# Nanobody variants against bacterial holo-[acyl-carrier-protein] synthase

Target sequence: MYIVGHSLKIVETRRIAKLMERLGARFETQRFTPTELNVIESNVKRIQYLTGRFATKEAILTVLGQGWSQGISWLDIEVQRMPTGEPSVVLYGNCQKIATKLGIRKWLISISHVSSCAAACAIALGTGSEPVTPKTSVS

Starting nanobody: EVQLVESGGGLVQPGRSLTLSCAASGFTGTFDMMGWYRQAPGKQRELVAAITDGGTYVADSVKGRFTISRDNAKNSIYLQMNSLRPEDTALYYCAAYTAEKDGKGYWGQGTQVTVSS

Predicted structure:
Amino acid sequence: MYIVGHSLKIVETRRIAKLMERLGARFETQRFTPTELNVIESNVKRIQYLTGRFATKEAILTVLGQGWSQGISWLDIEVQRMPTGEPSVVLYGNCQKIATKLGIRKWLISISHVSSCAAACAIALGTGSEPVTPKTSVS
Amino acid sequence: EVQLVESGGGLVQPGRSLTLSCAASGFTGTFDMMGWYRQAPGKQRELVAAITDGGTYVADSVKGRFTISRDNAKNSIYLQMNSLRPEDTALYYCAAYTAEKDGKGYWGQGTQVTVSS
């Protein structure tokens, strides 16, 4: 496997908290899937958790070279938890189509939280031949 | 106690239709979001369709074949599954979310759909 792209995003928990307060359930249901919203945590930890998912989706879009305005729904990206505990992602719709065109076969996701922000790293992996180095290097 | 109960699964031949139902009990409001997931053996659980007051979402893999609908009076959602294929074979789960209780989600036990000759 080879790295197709990577991104790091940092998002303040206060920003997410303000959006949730101002926009209520509409902010949540437009940006998160039922799986992402089903968190058994205190309200404070829930905001941190959702901030991490928000940052992850932003990182994935950056790797795809896309913005939300290109017919891509926030629900086209779902951050899940593997049975072993680490985060993973499932792409749907146009996100999956773009990822396929870019040769992306796997995502590695890492999420870290502190009280004031969450950071998410997304690494896109492809399979097959590495695309970057010309064969002339073997001569 | 909030419970989600799925029904309507079963064994069907390819090309046939099924309607899945999910009824919520023990909840007096309306959910902000409800949806259907499916999981085949050895695969990640995937979102199939979701419904909110703002509209519906249907995954590309089933778009044009599956339709989600909701009856708020019964706190129920439905998944109409047409032109079923063997790859639709999975355990189908209902999910629901409400923001009213500091954000709470619920899952059903699942109903098996098997599409085979």

The site spans helices, strands and loops of the synthase. The nanobody's CDR loops meet target residues including Glu28, Thr29, Arg46, Leu75 and Asp76, while its framework lies against the target's Pro34, Thr35, Glu78 and Tyr92. Numbering runs sequentially along each chain and follows no antibody scheme.

All structures and binding effects here are computed rather than measured. Each trial mutates the incumbent, the best nanobody so far, and is compared with it.

## Trial 1: p.Gly103Ala

Gly103 in CDR3 only grazes target Val39 and Arg46. Should I expect p.Gly103Ala to leave binding intact, or change it?

Predicted binding stays intact, and the starting design remains the incumbent. Ala103 rests against target Arg46, and the binder's Tyr37, Gln44 and Tyr97 pick up contacts, but these bring no clear benefit.

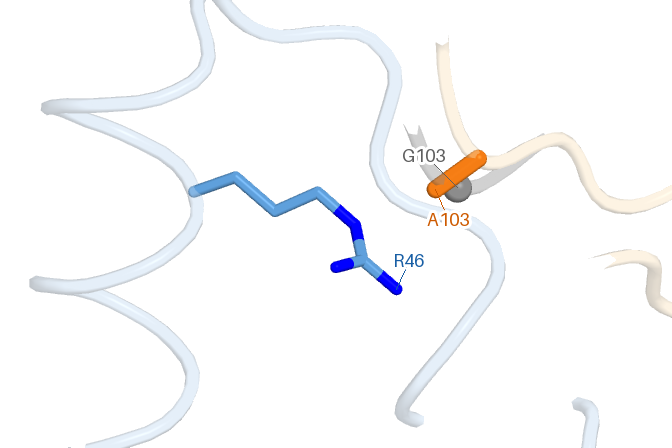
The p.Gly103Ala mutation, with the old residue in gray, the new in orange and target Arg46 in blue. Throughout, dashed lines are the polar contacts of just the one model drawn; the discussion ignores those that don't recur across predictions.

## Trial 2: p.Asp102Gly + p.Lys104Arg

In CDR3, Asp102 brushes target Arg46, and Lys104 has no lasting contact. Is p.Asp102Gly + p.Lys104Arg likely to gain or lose affinity?

It is predicted to gain affinity, and both mutations are carried forward. The Gly102 backbone hydrogen-bonds to target Arg46, while Arg104 finds no regular partner. Glycine's flexibility may help the loop settle, but neither mutation is tested alone.

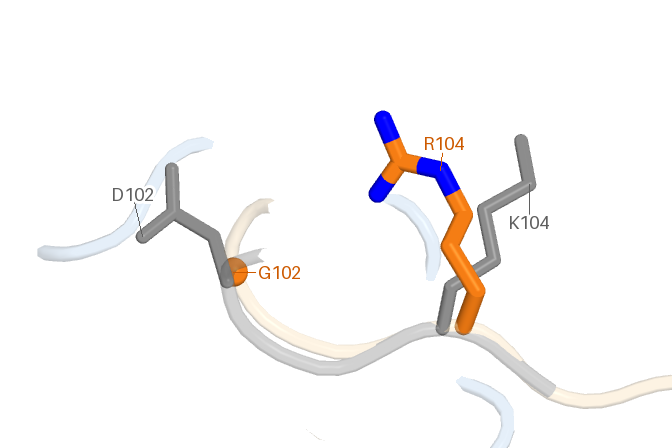
The p.Asp102Gly + p.Lys104Arg mutations, with no target residue near enough to draw.

## Trial 3: p.Tyr57Asn

Tyr57 in CDR2 lies against target Leu75 and hydrogen-bonds to Asp76. If p.Tyr57Asn were made, would binding suffer?

Yes, modelled binding suffers badly, so the incumbent stands. Asn57 still touches Leu75 but loses the bond to Asp76, probably because its amide cannot reach as far as tyrosine's hydroxyl.

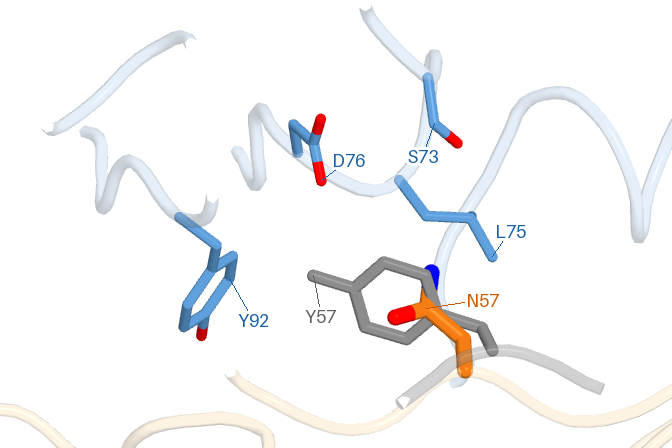
The p.Tyr57Asn mutation beside target Ser73, Leu75, Asp76 and Tyr92.

## Trial 4: p.Gly103Asp + p.Gly105His

In CDR3, Gly103 skims target Val39 and Arg46, and the Gly105 backbone hydrogen-bonds to target Asn38. Is binding impaired by p.Gly103Asp + p.Gly105His?

Yes, the prediction is severe impairment, and the pair is dropped. The variant cannot be placed reliably on the target, so its contacts offer no explanation. Replacing both glycines may strain or crowd the loop.

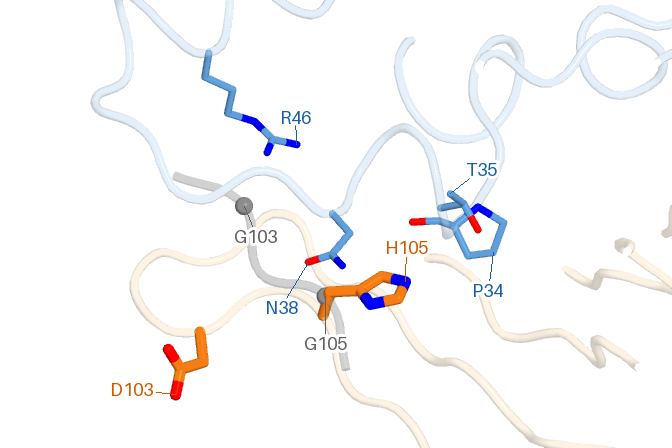
The p.Gly103Asp + p.Gly105His mutations with target Pro34, Thr35, Asn38 and Arg46.

## Trial 5: p.Met33Phe

Met33 in CDR1 nestles among target Thr29, Thr33, Pro34 and Leu75. Should I expect p.Met33Phe to preserve binding, or change it?

Expect a large change for the worse; methionine stays. No dependable bound arrangement emerges. A rigid ring may fit this patch less well than a flexible chain.

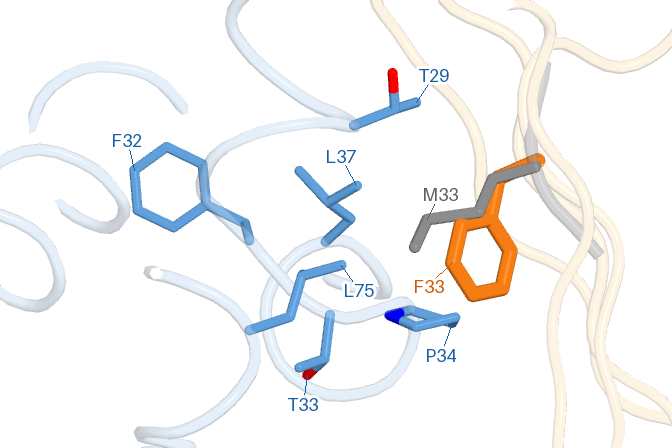
The p.Met33Phe mutation among target Thr29, Thr33, Pro34 and Leu75.

## Trial 6: p.Tyr97Ile

Tyr97 in CDR3 hydrogen-bonds to target Glu28 and Arg46 and leans on Leu37 and Arg46. Is p.Tyr97Ile likely to raise or lower affinity?

Computed affinity falls sharply, and the incumbent holds. The variant's position is uncertain, but isoleucine's side chain cannot form either hydrogen bond, a plausible cause.

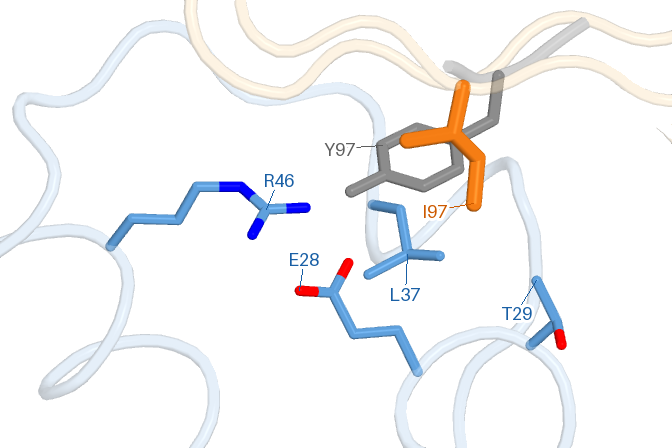
The p.Tyr97Ile mutation with target Glu28, Thr29, Leu37 and Arg46.

## Trial 7: p.Tyr97Trp + p.Gly103Asp

In CDR3, Tyr97 bridges target Glu28 and Arg46, and Gly103 lightly touches target Val39 and Arg46. Would binding suffer under p.Tyr97Trp + p.Gly103Asp?

Yes, it is predicted to suffer greatly, and neither mutation is kept. Trp97 contacts target Glu28, Thr29 and Leu37 and hydrogen-bonds to the Leu37 backbone, while Asp103 sits against Arg46. Tyrosine's hydrogen bonds are gone, which may explain the loss, though Asp103 could contribute.

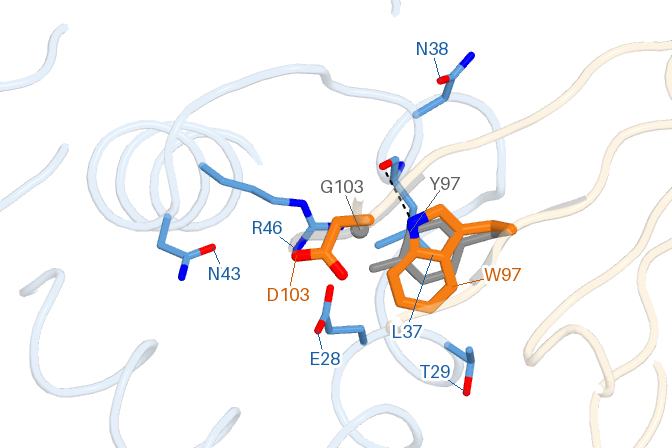
The p.Tyr97Trp + p.Gly103Asp mutations near target Glu28, Thr29, Leu37 and Arg46.

## Trial 8: p.Thr52Glu + p.Tyr97Phe

Thr52 in CDR2 touches target Thr29, and Tyr97 in CDR3 bonds to target Glu28 and Arg46. Does p.Thr52Glu + p.Tyr97Phe impair binding?

Yes, heavily in the model, so the incumbent is unchanged. No trustworthy complex results. Phenylalanine keeps the ring without the hydroxyl, and glutamate adds length and charge at a packing contact; either could be responsible.

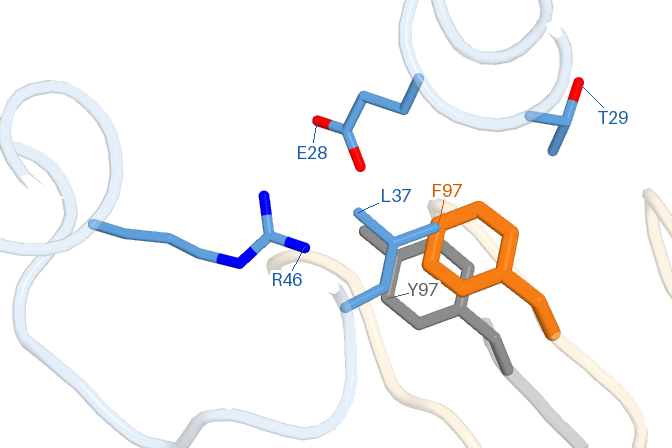
The p.Tyr97Phe mutation beside target Glu28, Thr29, Leu37 and Arg46.

## Trial 9: p.Asp32Trp + p.Ala99Arg

Asp32 in CDR1 and Ala99 in CDR3 both meet Ala25 on a target helix. Should I expect p.Asp32Trp + p.Ala99Arg to leave binding intact, or alter it?

Expect much weaker binding; the pair is discarded. How this variant would sit is unclear, but two bulky side chains may be too much so near the helix.

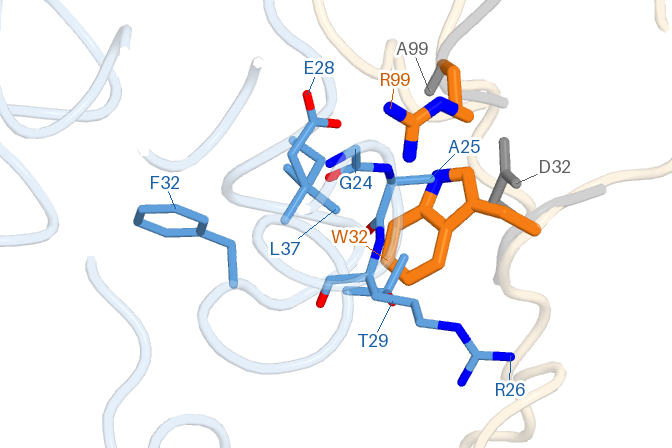
The p.Asp32Trp + p.Ala99Arg variant laid onto the incumbent's pose, near target Gly24, Ala25, Arg26, Glu28 and Thr29.

## Trial 10: p.Tyr57Met + p.Gly105Asn

Tyr57 in CDR2 engages target Leu75 and Asp76, and Gly105 in CDR3 bonds through its backbone to target Asn38. Is p.Tyr57Met + p.Gly105Asn likely to gain or lose affinity?

A large loss is predicted, and the incumbent stays. The binding geometry is unresolved. Methionine cannot replace tyrosine's bond to Asp76, which would fit trial 3, but the role of Asn105 is unknown.

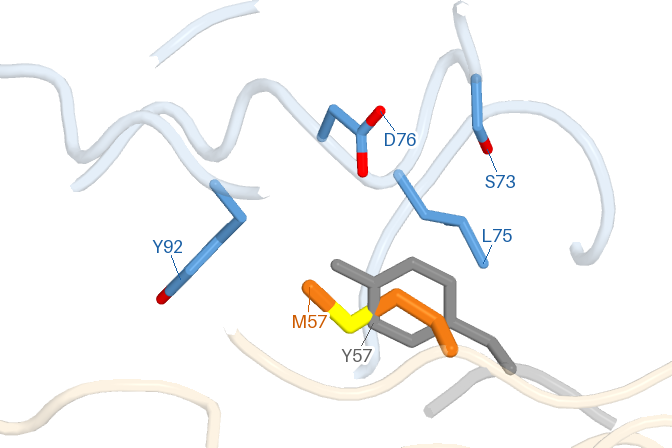
The p.Tyr57Met mutation with target Ser73, Leu75, Asp76 and Tyr92.

## Trial 11: p.Gly105Thr

Gly105 in CDR3 offers only its backbone hydrogen bond to target Asn38. If p.Gly105Thr were made, would binding suffer?

No, predicted binding improves greatly, and this variant becomes the incumbent. Thr105 keeps that bond, fits against target Pro34 and Asn38, and hydrogen-bonds to the Pro34 backbone. The binder's Tyr97 shifts its packing from target Arg46 to Thr29. Threonine's compact shape and hydroxyl probably let it fill a small gap while satisfying a backbone carbonyl.

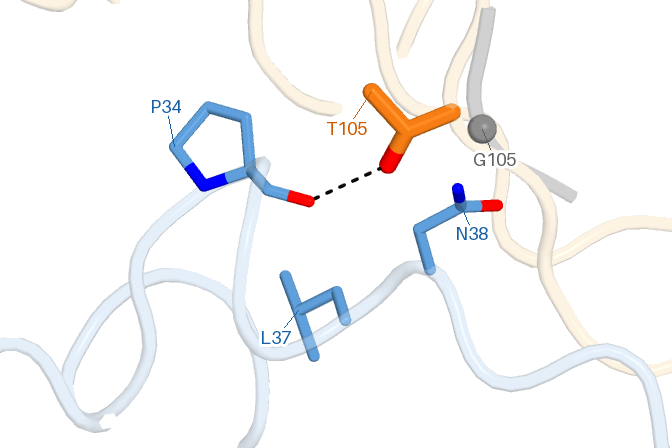
The p.Gly105Thr mutation beside target Pro34, Leu37 and Asn38.

## Trial 12: p.Met33Phe

With Thr105 in place, Met33 in CDR1 touches target Thr29, Pro34 and Leu75. Is binding impaired by p.Met33Phe in this setting?

Yes, computed binding is again far weaker, and methionine is retained. Phe33 keeps those neighbours and adds target Thr33, while the binder's Tyr57 loses touch with target Ser73. The ring may disturb nearby packing, but the contacts alone do not explain so large a drop.

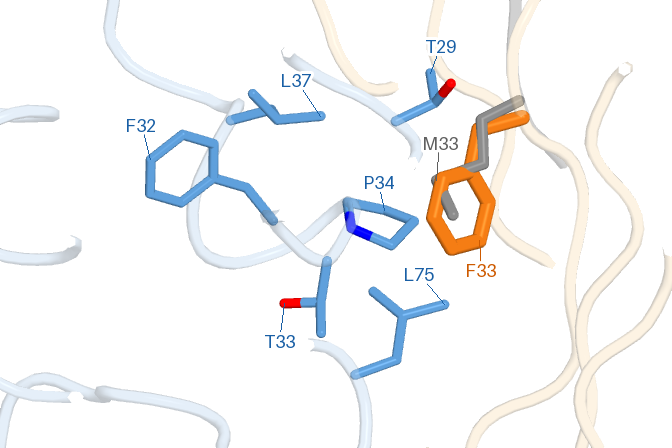
The p.Met33Phe mutation with target Thr29, Phe32, Thr33, Pro34, Leu37 and Leu75.

## Trial 13: p.Gly102Trp

The backbone of Gly102 in CDR3 hydrogen-bonds to target Arg46. Should I expect p.Gly102Trp to leave binding intact, or change it?

Expect it to stay about the same, so glycine remains. Trp102 keeps the bond and reaches target Ser42 and Asn43, while the binder's Tyr37 loses packing against target Thr35. The backbone bond evidently does not require glycine.

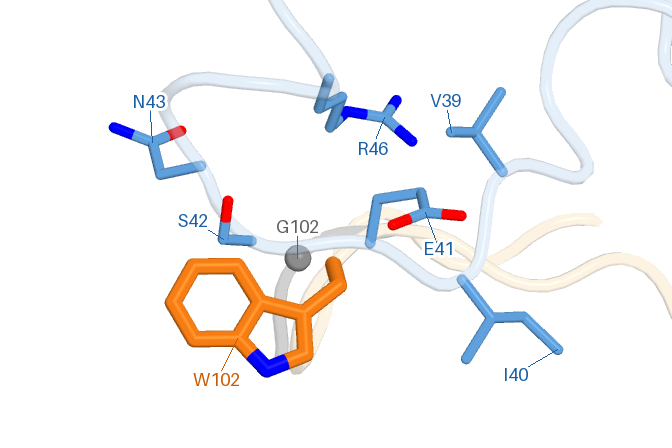
The p.Gly102Trp mutation near target Val39, Ser42, Asn43 and Arg46.

## Trial 14: p.Asp53Ser

Asp53 in CDR2 has no consistent target contact. Is p.Asp53Ser likely to gain or lose affinity?

Likely neither: predicted affinity holds, as does the incumbent. The binder's Tyr37 again loses packing against target Thr35. Ser53 is as unengaged as the aspartate, which probably explains the tolerance.

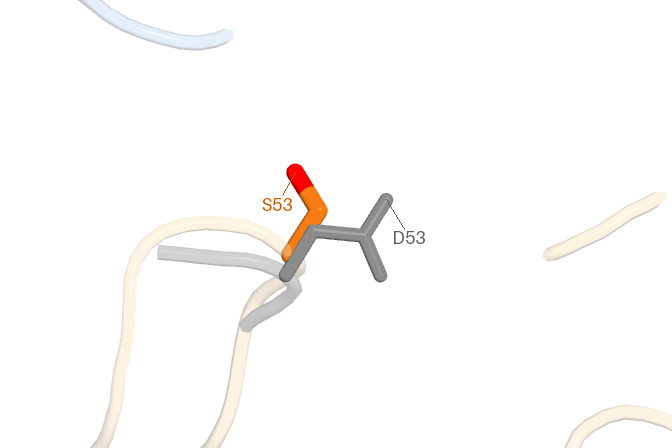
The p.Asp53Ser mutation, with no target residue close enough to show.

## Trial 15: p.Asp32Ser

Asp32 in CDR1 rests against target Ala25. If p.Asp32Ser were made, would binding suffer?

No, modelled binding holds steady, and the incumbent is kept. Ser32 makes only glancing contact with target Ala25 and Thr29, and the binder's Tyr37 loses its packing against target Thr35. The aspartate's charge seems to matter little here.

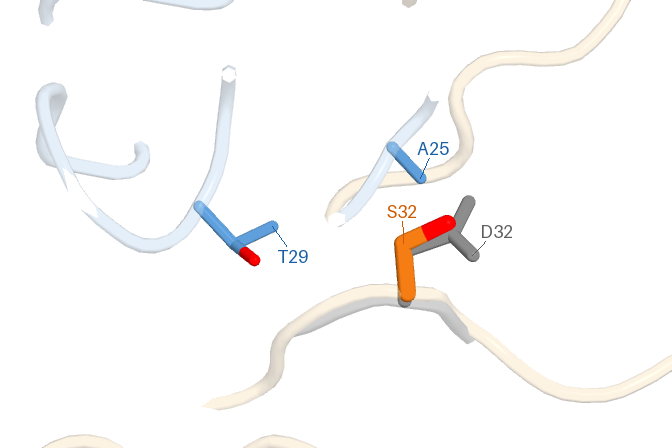
The p.Asp32Ser mutation beside target Ala25 and Thr29.

## Which design ranks highest?

The trial 11 variant, carrying p.Asp102Gly + p.Lys104Arg + p.Gly105Thr, is predicted to bind far better than the start, and its interface is modelled with confidence.

Final nanobody: EVQLVESGGGLVQPGRSLTLSCAASGFTGTFDMMGWYRQAPGKQRELVAAITDGGTYVADSVKGRFTISRDNAKNSIYLQMNSLRPEDTALYYCAAYTAEKGGRTYWGQGTQVTVSS

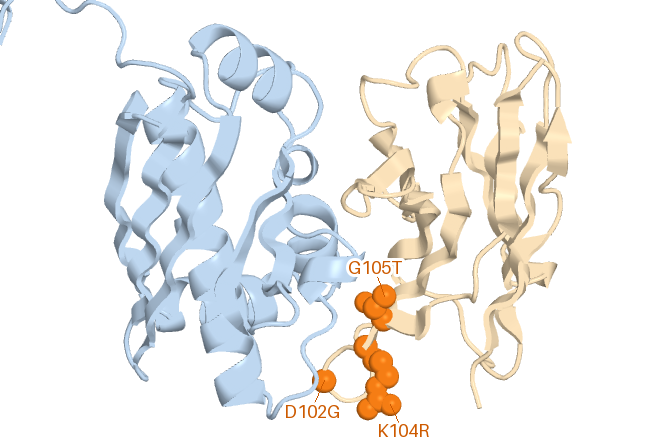
The final complex, with the target pale blue, the nanobody pale orange and side chains that differ from the start as orange spheres.

## What does this target want from a binder?

The predictions favor tyrosines that both pack and hydrogen-bond: binder Tyr57 against target Leu75 and Asp76, and binder Tyr97 against target Glu28, Leu37 and Arg46. They also favor flexible methionine at binder position 33, compact threonine at 105 beside target Pro34 and Asn38, and a backbone at 102 that reaches target Arg46.

The modelled framework shares the load, though no trial mutates it. Binder Tyr37 bonds to target Thr35 and Glu78, the backbones of binder Arg45 and Leu47 bond to target Gln80 and Tyr92 respectively, and binder Asp60 forms a salt bridge with target Lys97.

On the binder, serine at 32 or 53, tryptophan at 102 and alanine at 103 appear tolerated but bring no clear gain. The predictions disfavor phenylalanine at 33 and every replacement tried for Tyr57 or Tyr97. Bulky residues at 32 and 99, glutamate at 52, aspartate at 103, and histidine or asparagine at 105 also merit caution, although each is tested only alongside another mutation.